# A nanobody against a LytTR family regulator: pairing charges on a mixed surface

A protein surface that mixes acidic, basic and nonpolar side chains poses a problem of registration. Polar groups give up water when a binder covers them, so they need new partners at the right distance and angle, while the nonpolar groups between them need a close fit. Here the surface belongs to a LytTR family transcriptional regulator from Burkholderiales, and the binder is a nanobody.

Target sequence: MPSGAPADLHQLLNQLVGQVRKPAPLEVIQAGVGKDVRLVRVEDVVYFEADSRYTRAVCTEGAGGEGAEGEVLIRSPLKELIAQLDPARFWQIHRAVIVNHRHIASAERIDDGRMVLTLRGRGEKLPVSRHFQSLFHAQ

Starting nanobody: DVQLQESGGGLVQAGGSLRLSCAASGSLSELKAVGWWRQAPGKEREFVARIRFTGFTDLADSVKGRFTISIDSAENTLALQMNRLKPEDTAVYYCFAEDDGEYWGQGTQVTVSS

Modelled complex:
Amino acid sequence: MPSGAPADLHQLLNQLVGQVRKPAPLEVIQAGVGKDVRLVRVEDVVYFEADSRYTRAVCTEGAGGEGAEGEVLIRSPLKELIAQLDPARFWQIHRAVIVNHRHIASAERIDDGRMVLTLRGRGEKLPVSRHFQSLFHAQ
Amino acid sequence: DVQLQESGGGLVQAGGSLRLSCAASGSLSELKAVGWWRQAPGKEREFVARIRFTGFTDLADSVKGRFTISIDSAENTLALQMNRLKPEDTAVYYCFAEDDGEYWGQGTQVTVSS
Repeated sequence: MPSGAPADLHQLLNQLVGQVRKPAPLEVIQAGVGKDVRLVRVEDVVYFEADSRYTRAVCTEGAGGEGAEGEVLIRSPLKELIAQLDPARFWQIHRAVIVNHRHIASAERIDDGRMVLTLRGRGEKLPVSRHFQSLFHAQ
Repeated sequence: DVQLQESGGGLVQAGGSLRLSCAASGSLSELKAVGWWRQAPGKEREFVARIRFTGFTDLADSVKGRFTISIDSAENTLALQMNRLKPEDTAVYYCFAEDDGEYWGQGTQVTVSS
């Protein structure tokens, strides 16, 4: 039995508004640390890395990370994060990595078919999957 | 599927060193992680060391300062350098790779005698 017109119309309108209205990009990550919740600003995240049961949010120095790599752990999968992050600032470069492009220093080709990113102020290099290498071309 | 083959195990006296190698059929750089687990007689398999695709390493507390894990990209091999070996390190050591699934080598025996 169809619902009454006012109730059906309100529900339909809410669904349509939700489909076309995009929420503001995620600004703060809330990570569990022991019994506490640690707040980390998204702009201070250098990259997100999927790791088995968690996502590592690797942060700039002083941004609230605590692990050996300056990270916090969150349960949000990368698929959910990429939908919430500002695409003008965050790029997926590997199925397991989303990087903040402001922290990329260079994209380096290291042999046939492989590419790595160097990062400002950090020593690790991030592999770029072949699918994502087209993001990096000289102007 | 990734095929893994370990080598380098053997008998060594306490305090000595061994270097294990693991050859992989596919590119190690395309995997989420590669590493080593071990299983002593009568015990459950336990984590030893791993390298994530970002290059960062994780080591079990029991081997920190004594074991070093590395990848030789040119040879496409994973290595575990084991120094200051103790009888407690006696175990079968398994090469392990993680991608969409889990892949294991057949294992190599390491025996540390007093």

All structures and effects described here come from computation, and none is measured. Residues are numbered sequentially along each chain, without an antibody numbering scheme. Each design is made from, and compared with, the best one so far, called the working design. At first this is the starting nanobody, which has no reliably modelled position on the target.

## The binder's three loops

Due to Lys32→Asp + Phe56→Ser, the predicted interaction is undermined. The pair reverses a charge in the binder's first recognition loop, CDR1, and removes an aromatic ring from CDR2. Neither version docks convincingly, so no contact can account for the decline.

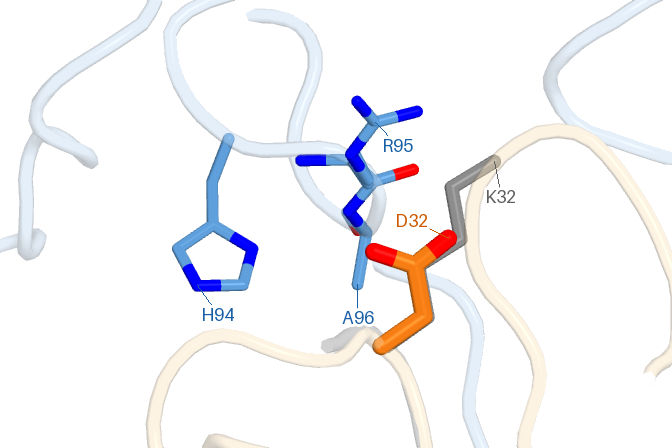
Lys32→Asp near target His94, Arg95 and Ala96, with the old binder superposed on the variant's model; the old side chain is gray, the new one orange and target residues blue. Only one of the repeated predictions is pictured each time, with dashes for its possible hydrogen bonds; only those that persist from model to model count as bonds in the text.

The binder bearing Lys32→Asp + Thr54→Ser is predicted to hold the target less well than the working design. The same charge reversal now accompanies the loss of a methyl group in CDR2, and the placement remains uncertain.

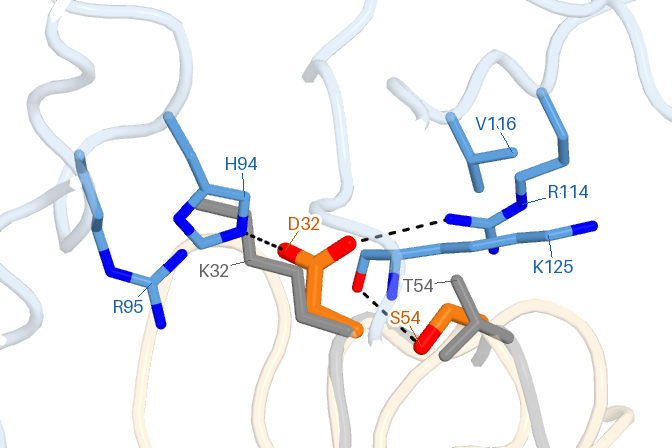
Lys32→Asp + Thr54→Ser with target His94, Arg95, Arg114 and Lys125, the old binder superposed on the variant's model.

Judged against the working design, Phe56→Arg + Gly101→Asp confers diminished predicted binding. It adds a positive charge to CDR2 and a negative one to CDR3, with no dependable partner identified for either.

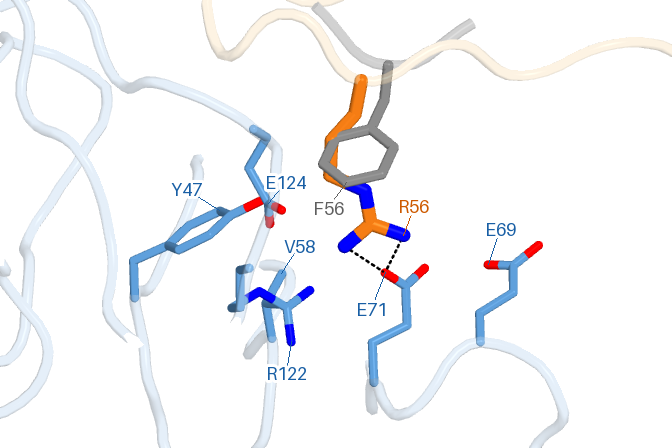
Phe56→Arg with target Tyr47, Glu69, Glu71 and Glu124.

Engineered into the working design, Asp58→Ser + Asp100→Ser loosens modelled binding. Small neutral hydroxyls replace carboxylates in CDR2 and CDR3, but without a settled complex the cause is unknown.

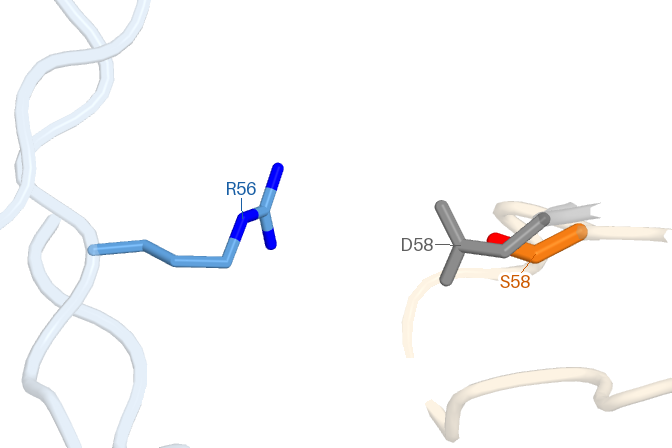
Asp58→Ser beside target Arg56.

The Ser29→Gly + Arg50→Glu + Phe53→Trp + Asp100→Asn variant is predicted to bind more weakly than the working design. Flexibility, charge and ring size change together across all three loops, and again no credible arrangement emerges.

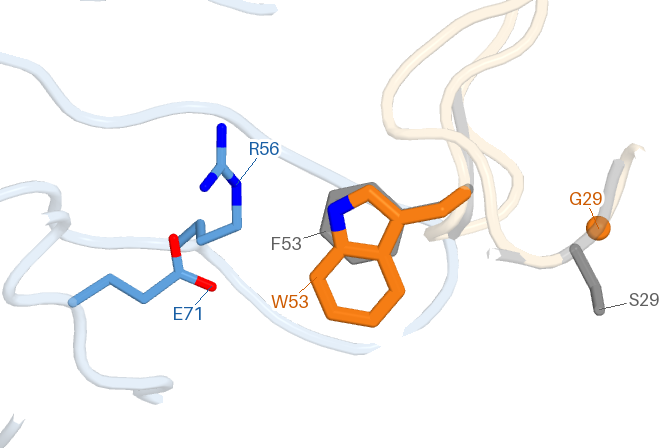
Ser29→Gly and Phe53→Trp with target Arg56 and Glu71, the old binder superposed on the variant's model.

The Arg52→Phe + Thr54→Val + Phe56→Lys + Asp99→Thr mutant looks about level with the working design in the prediction. Making binder positions 52 and 54 nonpolar does not, in this company, define an interface. None of the edits so far is kept.

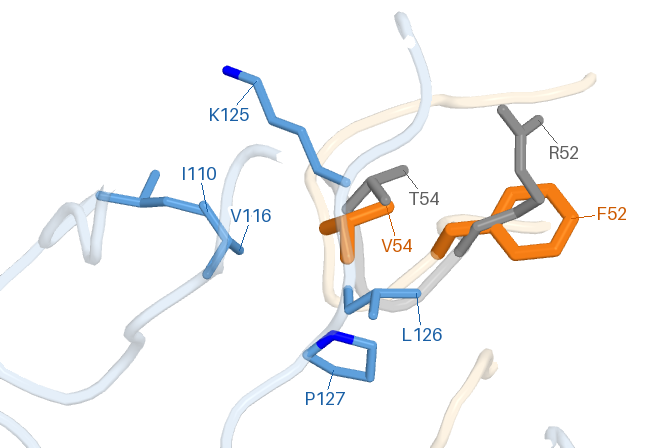
Arg52→Phe and Thr54→Val with target Ile110, Val116, Leu126 and Pro127, the old binder superposed on the variant's model.

## CDR2 and the strand around target Glu49

Due to Arg52→Leu + Thr54→Ser, the predicted interaction is greatly reinforced, and this becomes the working design. A defined complex now appears. Binder Leu52 rests against target Glu49, while binder Ser54 lies against target Tyr47 and makes both a backbone and a side-chain hydrogen bond to Glu49.

Leucine can cover the hydrocarbon portion of a glutamate, and serine offers a hydroxyl with little bulk, which plausibly lets the loop approach the strand closely. Ser54 did not help earlier alongside Asp32, when position 52 was still arginine. That hints at a need for leucine, although neither edit is tested alone.

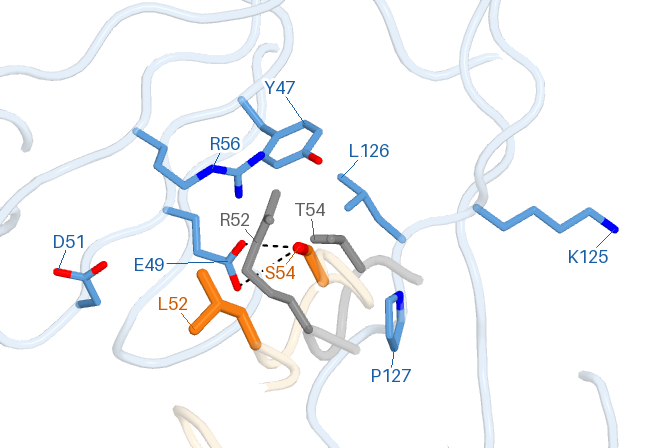
Arg52→Leu + Thr54→Ser with target Tyr47, Glu49, Asp51 and Arg56.

## CDR1 and target Arg95 and Arg130

The binder bearing Ser29→Asp + Lys32→Asp + Phe56→Ser + Glu98→Arg is predicted to hold the target better than the working design, and all four edits are carried forward. Binder Ser29 had no steady contact, whereas Asp29 forms a salt bridge with target Arg130. Binder Lys32 lay against target Ala96; Asp32 keeps that contact, adds His94 and pairs with Arg95, which loses its salt bridge to binder Asp99. Matching two target arginines with CDR1 carboxylates is the likeliest source of the gain.

The other edits are peripheral. Binder Phe56 leaned on target Arg56, but Ser56 only grazes it and Glu49. Binder Arg98 brushes target Asp51 and Ser52, where Glu98 brushed Ser52 alone. Meanwhile, binder Leu52 gains the packing against target Asp51 that binder Arg50 loses. Lys32→Asp + Phe56→Ser was unfavorable in the starting nanobody, so its value may depend on the CDR2 contacts or on the accompanying edits.

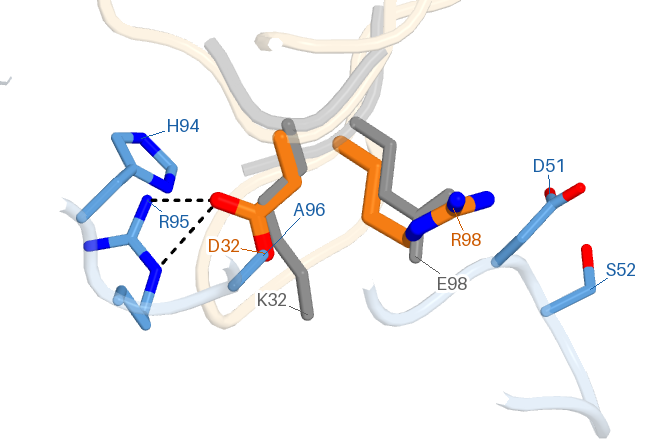
Lys32→Asp and Glu98→Arg with target Asp51, Ser52, His94, Arg95 and Ala96.

## The patch around target His94 and Pro127

Judged against the working design, Phe53→Tyr + Ser54→Val confers diminished predicted binding. Binder Phe53 sits against target His94, Pro127, Val128 and Ser129. Tyrosine retains the first two, adds Val97 and hydrogen-bonds to the backbone of Pro127 and Ser129, but no longer packs against Val128 or Ser129. Binder Val54 extends its packing to target Glu49, Val97 and Leu126, yet lacks serine's hydroxyl bond to Glu49. Both positions keep their backbone bonds to Glu49.

Farther off, binder Glu30 loses its packing against target Ser129 and its hydrogen bond to the Arg130 backbone. The new contacts apparently fail to repay these losses, and the working design stands.

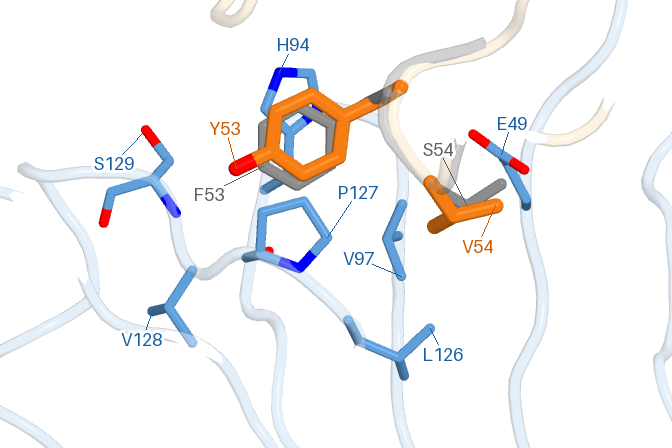
Phe53→Tyr + Ser54→Val with target Glu49, His94, Val97, Pro127 and Ser129.

Engineered into the working design, Asp32→Lys + Leu52→Arg + Phe53→Gln + Ser56→Glu sharply loosens modelled binding, and the complex is no longer well defined. Lysine puts a positive charge where the binder paired with target Arg95, and glutamine removes the ring from the His94 patch. Arginine at binder position 52 might seem suited to target Glu49 and Asp51, but it brings no rescue. Binder Ser56 had little contact to lose.

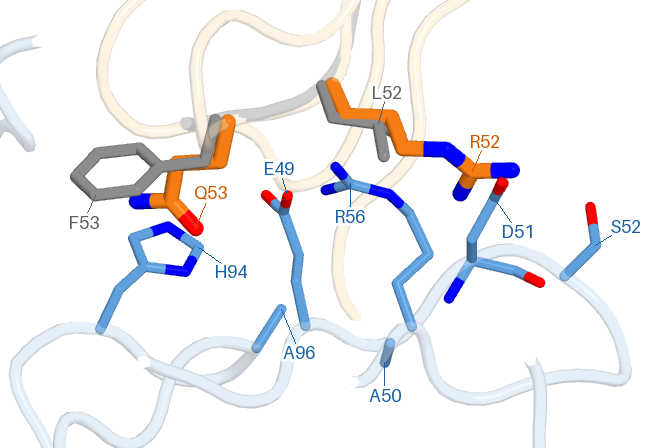
Leu52→Arg and Phe53→Gln with target Glu49, Asp51, Arg56 and His94, the variant superposed on the working design's model.

The Leu31→Asn + Phe53→Glu + Asp99→Gly + Asp100→Thr variant is predicted to bind far more weakly, with no dependable placement. Binder Leu31 only skimmed target His94, as Asp99 and Asp100 did Arg95. Suspicion therefore falls on position 53, where a carboxylate replaces a well-packed ring close to target Glu49, though the other edits may contribute.

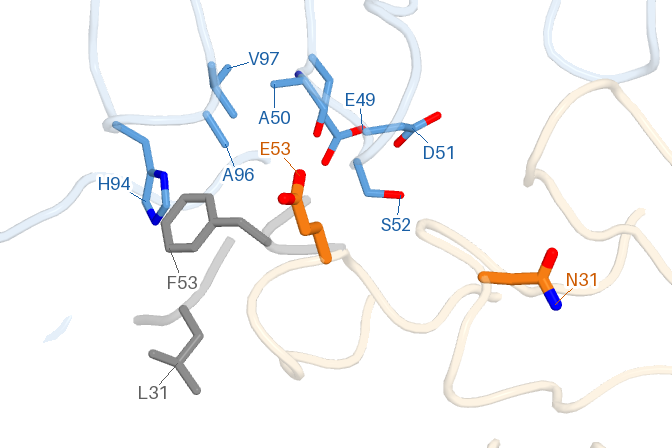
Leu31→Asn and Phe53→Glu with target Glu49, Asp51, His94 and Val97.

## The contacts on either side of binder Phe53

The Asp32→Glu + Leu52→Tyr mutant looks like a large step backward in the prediction, and its docking becomes uncertain. Glutamate keeps the charge that paired with target Arg95 but lengthens the side chain by one carbon. Tyrosine puts a broad ring where leucine fitted against target Glu49 and Asp51. Either could be too large for its place.

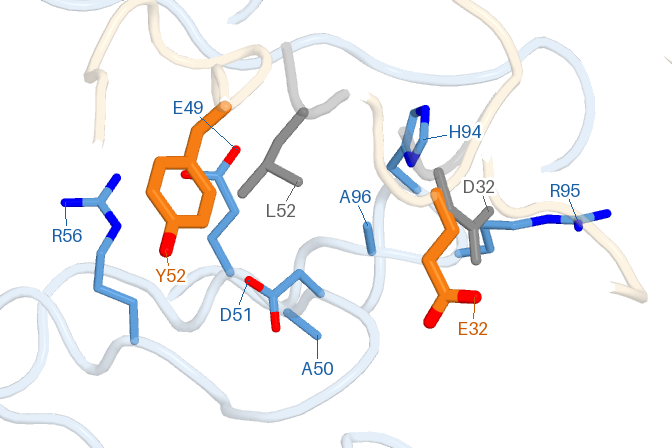
Asp32→Glu + Leu52→Tyr with target Glu49, Asp51, His94 and Arg95.

Due to Glu30→Asp + Asp32→Leu, the predicted interaction is severely undermined, leaving no trustworthy complex. Binder Glu30 makes a backbone hydrogen bond to target His94, packs against Ser129 and Arg130, hydrogen-bonds to Ser129 and the Arg130 backbone, and forms a salt bridge with Arg130. The shorter aspartate may be unable to span this network, while leucine at binder position 32 cannot pair with target Arg95.

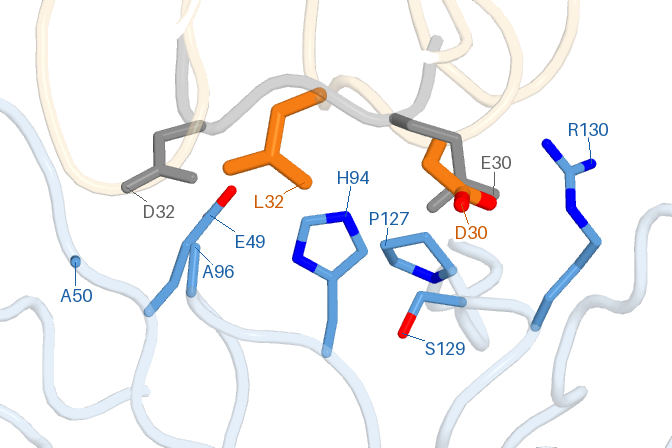
Glu30→Asp + Asp32→Leu with target His94, Ala96, Ser129 and Arg130.

The binder bearing Leu52→Lys + Arg98→Tyr is predicted to hold the target much less well, and it loses its defined position. Binder Arg98 had only glancing contact with target Asp51 and Ser52, making the loss of Leu52 the likelier cause. Lysine, like arginine, appears in an unfavorable design despite the neighboring target acids, which suggests that compact nonpolar shape matters more here than opposite charge.

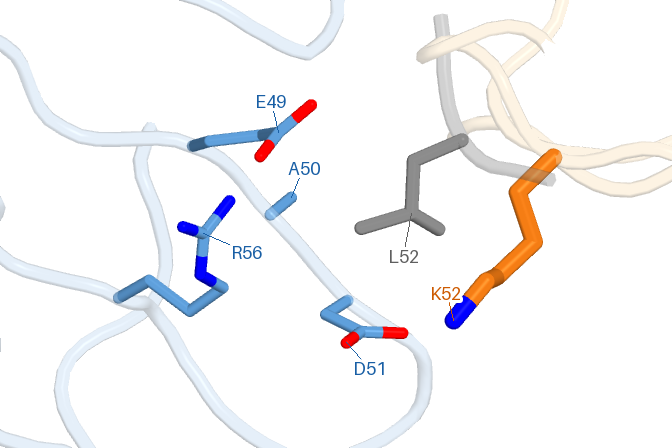
Leu52→Lys with target Glu49, Ala50, Asp51 and Arg56.

## The interface core and its rim

Judged against the working design, Ser27→Gly + Asp32→Glu + Phe53→Ile + Ser54→Gly confers greatly diminished predicted binding and no settled complex. Binder Ser27 was marginal, just reaching target Arg130, but the other edits alter the core. Glutamate lengthens the partner of target Arg95, isoleucine lacks the flat face that met His94 and Pro127, and glycine has no hydroxyl for Glu49. Their shares cannot be separated.

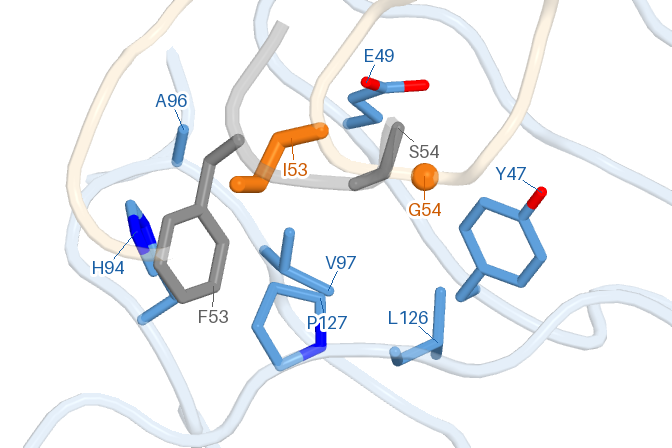
Phe53→Ile and Ser54→Gly with target Tyr47, Glu49, His94 and Pro127.

Engineered into the working design, Asp29→Leu + Leu52→Arg + Ser54→Asn + Arg98→Glu markedly loosens modelled binding. The variant cannot be placed with confidence. It gives up a carboxylate that paired with target Arg130 and enlarges both residues flanking binder Phe53, plausibly crowding target Glu49. Position 98 returns to its original charge, where contact was faint with either residue.

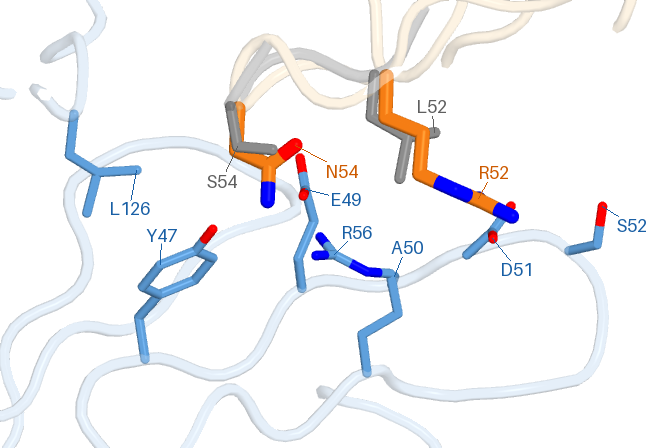
Leu52→Arg and Ser54→Asn with target Tyr47, Glu49, Asp51 and Arg56, the variant superposed on the working design's model.

The Ser27→Thr + Leu31→Met + Asp32→Gly + Asp99→Ile variant is predicted to bind far more weakly, again without reliable docking. Binder positions 27, 31 and 99 made only light contacts. Glycine at 32 removes the side chain that met target His94, Arg95 and Ala96, and losing Asp99 takes a second acid from beside Arg95, which together may explain the decline.

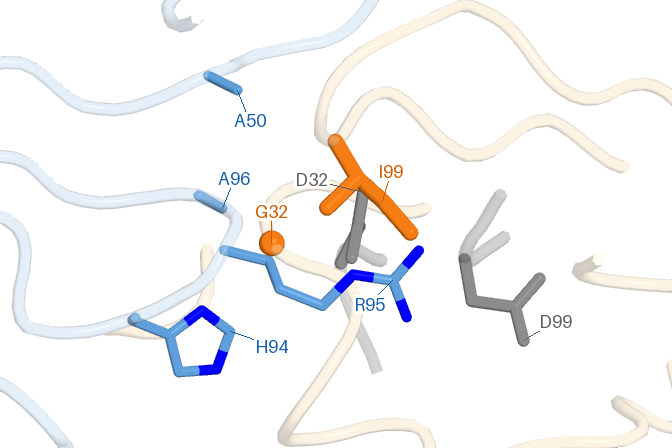
Asp32→Gly and Asp99→Ile with target Ala50, His94, Arg95 and Ala96.

## The assembled interface

The best design overall carries Ser29→Asp + Lys32→Asp + Arg52→Leu + Thr54→Ser + Phe56→Ser + Glu98→Arg. Its interface is modelled with confidence, and its predicted binding is far better than that of the starting nanobody.

Final nanobody: DVQLQESGGGLVQAGGSLRLSCAASGSLDELDAVGWWRQAPGKEREFVARILFSGSTDLADSVKGRFTISIDSAENTLALQMNRLKPEDTAVYYCFARDDGEYWGQGTQVTVSS

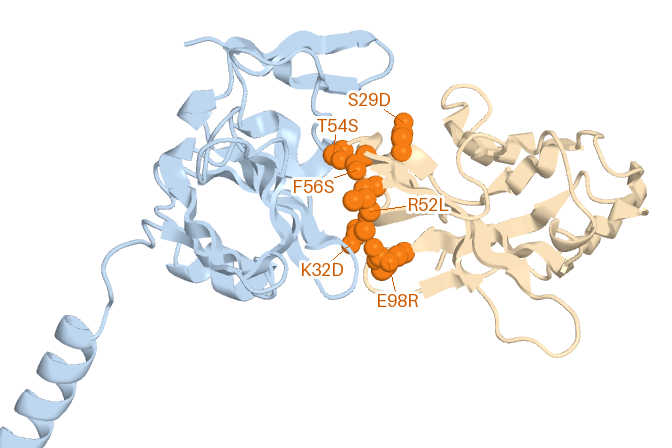
The whole final complex, with the target pale blue, the binder pale orange and side chains that differ from the start as orange spheres.

The predictions favor a binder that engages this target through CDR1 and CDR2, with CDR3 at the margin. In CDR1 they favor acids: Asp29 and Glu30 for target Arg130, with Glu30 also bonding to Ser129, and Asp32 for target Arg95. In CDR2 they favor Arg50 to form a salt bridge with target Asp51, a compact nonpolar Leu52 against Glu49 and Asp51, a phenyl ring at 53 against His94 and Pro127 through Ser129, and a small hydroxyl at 54 for Glu49.

They disfavor long basic or aromatic side chains at binder position 52, replacing Phe53 or Ser54, and changing the charge or length of the acids at 30 and 32. Because every design combines edits, these preferences are inferences, but they point the same way: a matching charge appears to help only when the side chain also has the length and shape to fit.